Biochemist: The target is a DNA-binding XRE family transcriptional regulator from Eubacteriales, possibly just one domain of it.

Its sequence: MNSNQWESVMSHKLKQDVSIGGNLKRLRLKAGYTQEEVAAKLQTMGLAVSREMLSQMEQGKYSIRISVLAALRTLYKTNFEDFFAGL

The starting 76-residue minibinder: GPSAREAEEQRVLGEIFELLLRLIEKMKREGMDPETAKAKIDKIASALDRAFDSPPEERLRKLAELRAEIERALAQ

In silico complex, binder last:
Amino acid sequence: MNSNQWESVMSHKLKQDVSIGGNLKRLRLKAGYTQEEVAAKLQTMGLAVSREMLSQMEQGKYSIRISVLAALRTLYKTNFEDFFAGL
Amino acid sequence: GPSAREAEEQRVLGEIFELLLRLIEKMKREGMDPETAKAKIDKIASALDRAFDSPPEERLRKLAELRAEIERALAQ
């Protein structure tokens, strides 16, 4: 079990006006996952992300944590660059 | 498509996040005090926020400077 302090290092939220929500949705759909499937996979990785939270992130209504973005990069088998397309 | 500047900003942002993960792993591997590590990450995140608050013509330069800062931290 990693210490709570190292989880805090990874918990920084991206600023609200840095919107990547459309890219999150596009990359999820390209990877072939539903929101429910992604939420379940994130939870098995120890990240407390519900389907509703993911939906809000994709709509740009909820800030995404660095830890979640890193997990999504791995899950979607993509590059961080792809999350910032069209910004 | 995005302008050449916007495309380069997108690429540099991707590199910054890749470097950031490497820095976090390095700090963990070296046994850095987590509070010290958090302060370093918070400083980098704040610099990222400032780059996005900047006029578009300054953004790429600030992102490139941040990339260089993280690269220097990785080399220490």

Where do they meet?

Structural biologist: Binder helix 1 lies against hydrophobic target residues, including M10, L14, F80 and F84. Helix 2 runs past target W6, V9, H12 and K15. All the structures and binding effects here are computed, not measured.

Biochemist: With that design as the baseline, is E18D/K38D beneficial, detrimental or neutral?

Structural biologist: Predicted to be beneficial, so it becomes the baseline. Binder D18 keeps the salt bridge to target R73. Binder position 38 trades packing against target S8 and V9 for hydrogen bonds to H12. That may explain the gain, though neither edit is isolated.

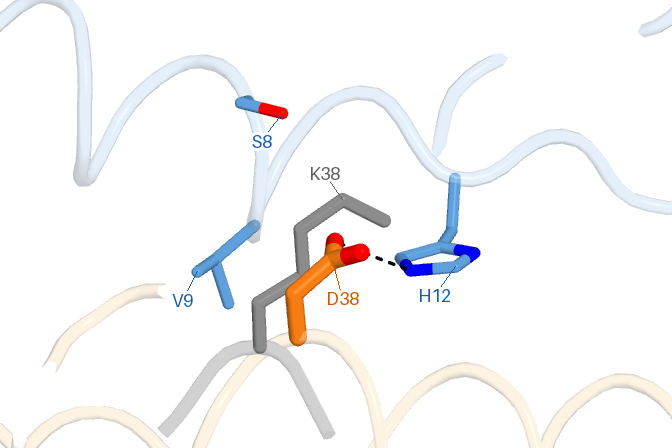
K38D near target S8, V9 and H12, with the old side chain gray, the new one orange and target residues blue. The close-ups each come from a single predicted structure, whose polar contacts are dashed; the discussion ignores those that don't recur across predictions.

Biochemist: Does F17M/L21F make the association less stable?

Structural biologist: Yes, in the prediction. Binder F17 and L21 cover a hydrophobic patch around target F80. Reshaping both may spoil the fit, but this mutant has no reliable placement to inspect.

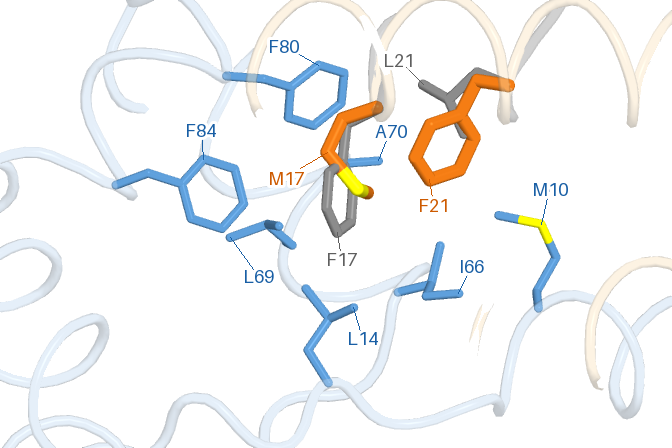
L21F and F17M near target M10, L14, F80 and F84.

Biochemist: Can E6Q/E9T/Q10R/D49N out-bind the baseline?

Structural biologist: Yes, by a large predicted margin, and it becomes the baseline. Binder Q6 and T9 settle against target L87, which the glutamates only grazed, and Q6 hydrogen-bonds to the target's G86 backbone. Binder R10 swaps a hydrogen bond to target E81 for a salt bridge with D82, while binder N49 bonds to the target backbone at K13 as well as K15. Any of the four could contribute.

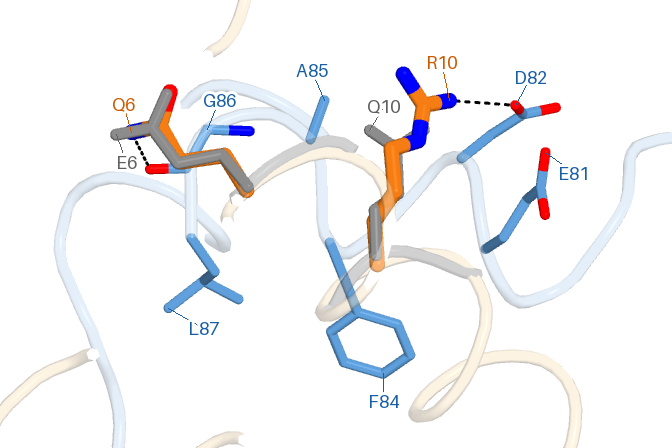
Q10R and E6Q near target E81, D82, G86 and L87.

Biochemist: Would L13G bind more weakly or more strongly?

Structural biologist: Far more weakly, as modelled. Binder L13 rests on target F84, which glycine hardly reaches. Glycine may also destabilize the helix.

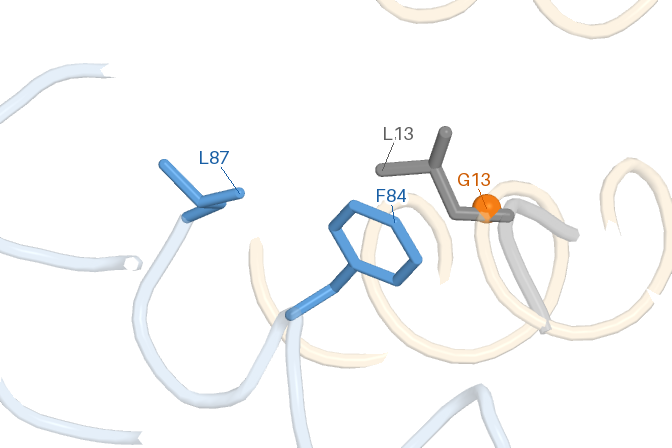
L13G near target F84 and L87.

Biochemist: Does L21R weaken or strengthen the association?

Structural biologist: It is expected to weaken it greatly. Binder L21 sits against target A70 and F80, where burying a charge is probably costly. No dependable bound arrangement emerges to confirm that.

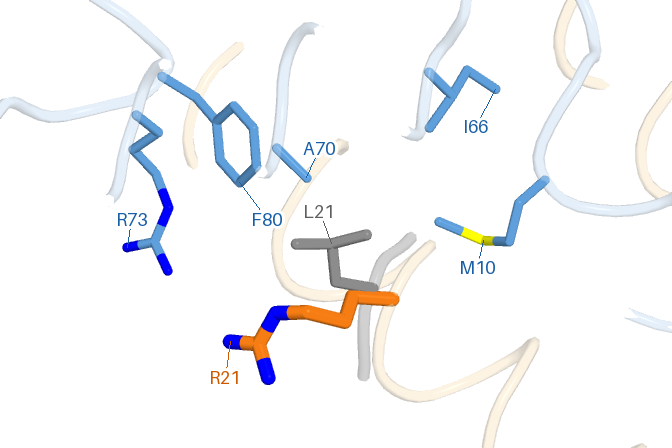
L21R near target M10, A70 and F80.

Biochemist: Which label fits R10K/F17M/L21F/D38S: beneficial, detrimental or neutral?

Structural biologist: Neutral in the prediction, so the baseline stays. Binder M17 loses target L14 and L69, while the bulkier F21 adds target M10 and I66. Binder K10 gives up the bridge to target D82, and S38 the hydrogen bond to target S8. Gains and losses may cancel.

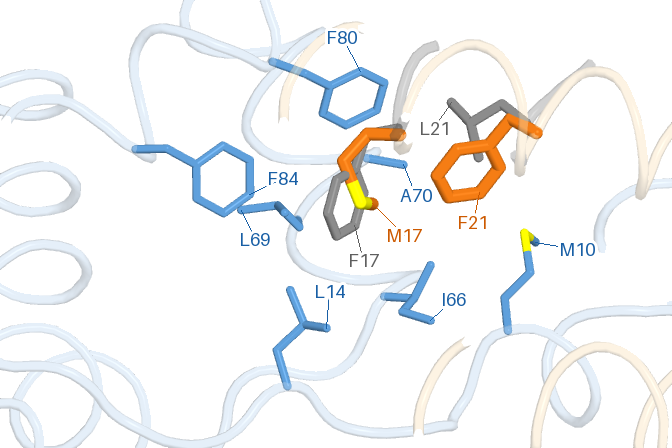
F17M and L21F near target M10, L14, I66 and L69.

Biochemist: Is the complex less stable with I24V/P34E?

Structural biologist: Yes, its computed stability falls. The shorter binder V24 loses target V9. Binder E34 gains a hydrogen bond to the target's W6 backbone but lacks proline's contact with target Q5. The lost packing may outweigh that bond.

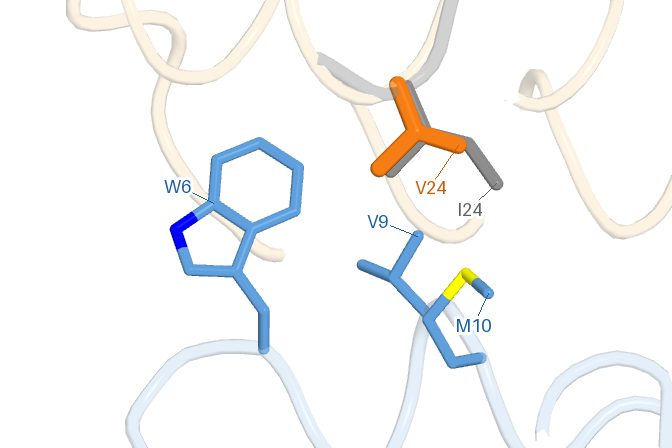
I24V near target W6, V9 and M10.

Biochemist: Can R10M/K28M/D42Y/F52L beat the baseline?

Structural biologist: No, it is predicted to fall far short. It removes the salt bridge to target D82 and alters side chains lying against target W6 and H12. Its placement is too uncertain to single out a cause.

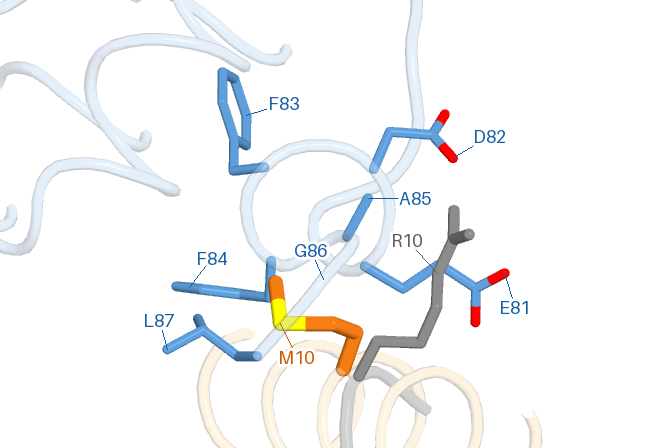
R10M, overlaid on the earlier design's pose, near target D82, F84 and A85.

Biochemist: Would R11Y/L13R/F17Y/D53N be a weaker binder or a stronger one?

Structural biologist: Much weaker, by prediction. Binder R13 gains a salt bridge to target D17, but N53 loses the one to target K15. Binder Y17 keeps phenylalanine's partners, and Y11 stays peripheral. Bringing a charge and a hydroxyl near target F84 may be the trouble.

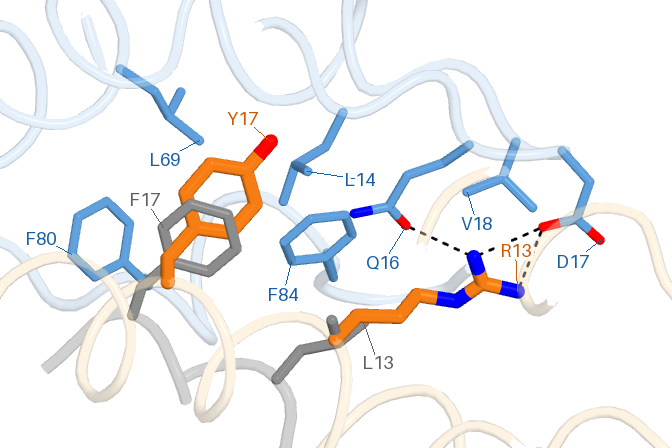
F17Y and L13R near target L14, D17, F80 and F84.

Biochemist: Does L48F loosen or tighten the association?

Structural biologist: It loosens the modelled association. Binder F48 packs against target L14, which leucine only brushed, but binder R59 loses its hydrogen bond to the target's L87 backbone. The extra bulk may disturb the fit elsewhere.

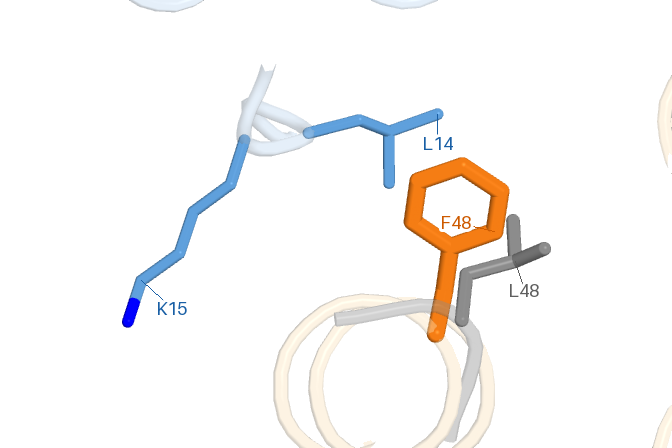
L48F near target L14 and K15.

Biochemist: Is F52Y beneficial, detrimental or neutral?

Structural biologist: Predicted to be detrimental. Neither ring makes much target contact, yet binder Q6 lets go of target G86 and L87. The local contacts don't explain why.

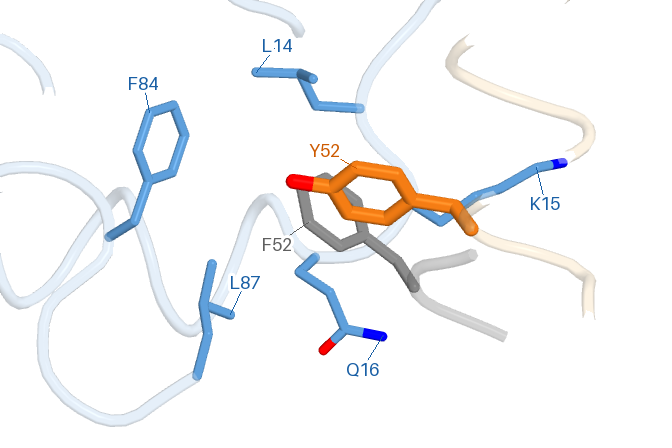
F52Y near target K15 and L87.

Biochemist: Does Q6A/A37R/A45G/R59F destabilize the complex?

Structural biologist: Yes, severely, as computed. The binder shifts position. Its residues 6 and 59 lose their hydrogen bonds to the target's tail, 37 leaves target W6, and 45 leaves target H12. Arginine may be too large for alanine's place, but the edits can't be separated.

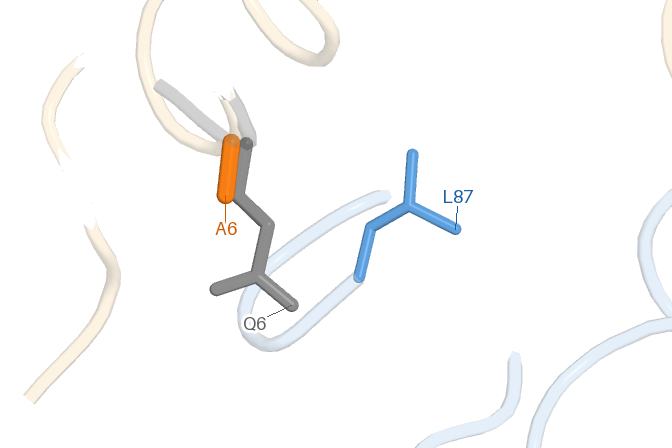
Q6A near target L87, with the old binder overlaid on the new pose.

Biochemist: Can F17Y/K28Q/N49L/R59I out-bind the baseline?

Structural biologist: No, its predicted binding is far weaker. Binder Y17 and Q28 keep the old partners, but L49 and I59 lose the hydrogen bonds to the target backbone, as does the unedited Q6. Those losses probably matter, and burying tyrosine's hydroxyl may cost something too.

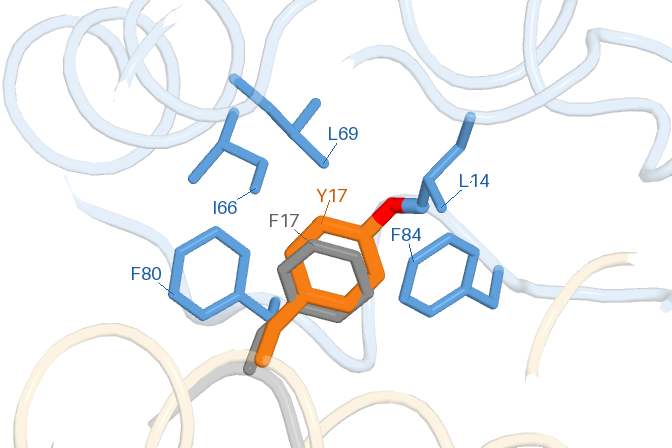
F17Y near target L14, L69, F80 and F84.

Biochemist: Would D18N bind more weakly or more strongly?

Structural biologist: Probably neither: the predictions are roughly equal, and D18 stays. In this baseline, binder D18 only skims target R73 and F80, so its charge seems dispensable.

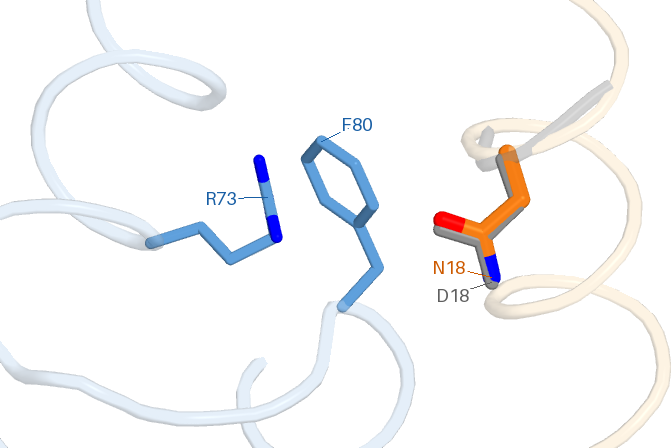
D18N near target R73 and F80.

Biochemist: Does R10K alone weaken or strengthen the association?

Structural biologist: It is predicted to strengthen it, and this mutant becomes the baseline. Binder K10 still lies against target F84 and A85 but lacks the bridge to target D82. Binder L21 also exchanges target A70 for M10. That bridge appears unnecessary, though the contacts don't clearly explain the gain.

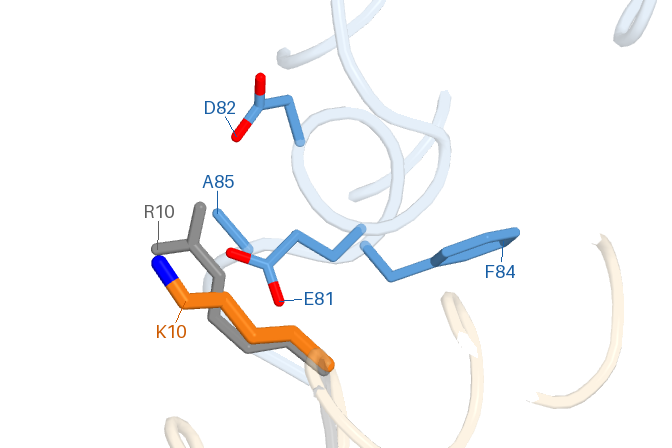
R10K near target D82, F84 and A85.

Biochemist: How would you label K10M: beneficial, detrimental or neutral?

Structural biologist: Strongly detrimental, as modelled. Methionine keeps target F84 and A85 and adds E81, but binder Q6 and T9 slip off target L87. The two side chains are similar in size, so positive charge near the target's acidic E81 and D82 probably helps even without a salt bridge.

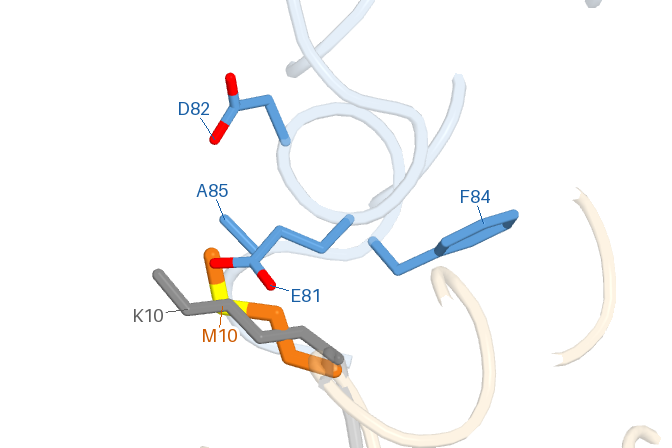
K10M near target E81, D82, F84 and A85.

Biochemist: Does L13G/L21F make the association less stable?

Structural biologist: Yes, according to the prediction. Binder F21 adds contacts with target I66 and A70, but that apparently cannot make up for stripping binder L13 from target F84.

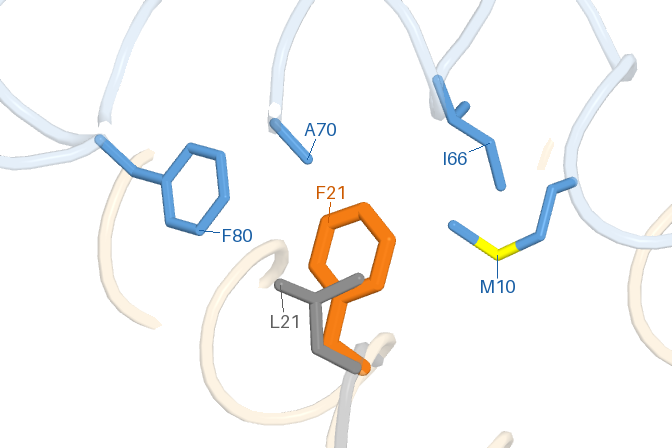
L21F near target M10, I66, A70 and F80.

Biochemist: Which design comes out best overall?

Structural biologist: The one carrying E6Q/E9T/Q10K/E18D/K38D/D49N, which is predicted to bind far better than the start.

Its sequence: GPSARQAETKRVLGEIFDLLLRLIEKMKREGMDPETADAKIDKIASALNRAFDSPPEERLRKLAELRAEIERALAQ

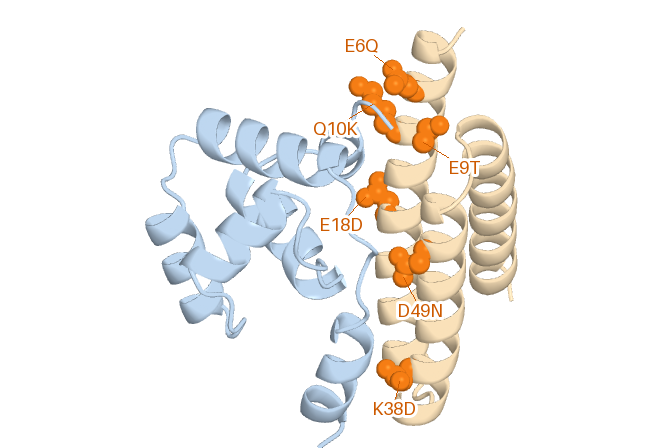
The final complex, with the target pale blue, the binder pale orange and side chains that differ from the start as orange spheres.

Biochemist: So what does this target want from a binder?

Structural biologist: The predictions favor a hydrophobic stripe on binder helix 1: L13 against target F84, F17 and L21 around target F80, and I24 over target W6, V9 and M10. Beside it, binder position 10 does best with a positive charge, lysine ahead of arginine.

They also favor polar anchors around that stripe: binder Q6 and R59 on the backbone of the target's tail, D38 on target H12, N49 on the backbone of target K13 and K15, and D53 paired with target K15. The evidence for these, and for F17 and I24, comes from combined edits, so it is less certain.

In the binder, they argue against glycine at 13, arginine at 21, methionine at 10, phenylalanine at 48 and tyrosine at 52. Several weaker mutants in the models lose contacts with target G86 or L87 through edits elsewhere, so check that any new contact leaves the hold on that tail intact.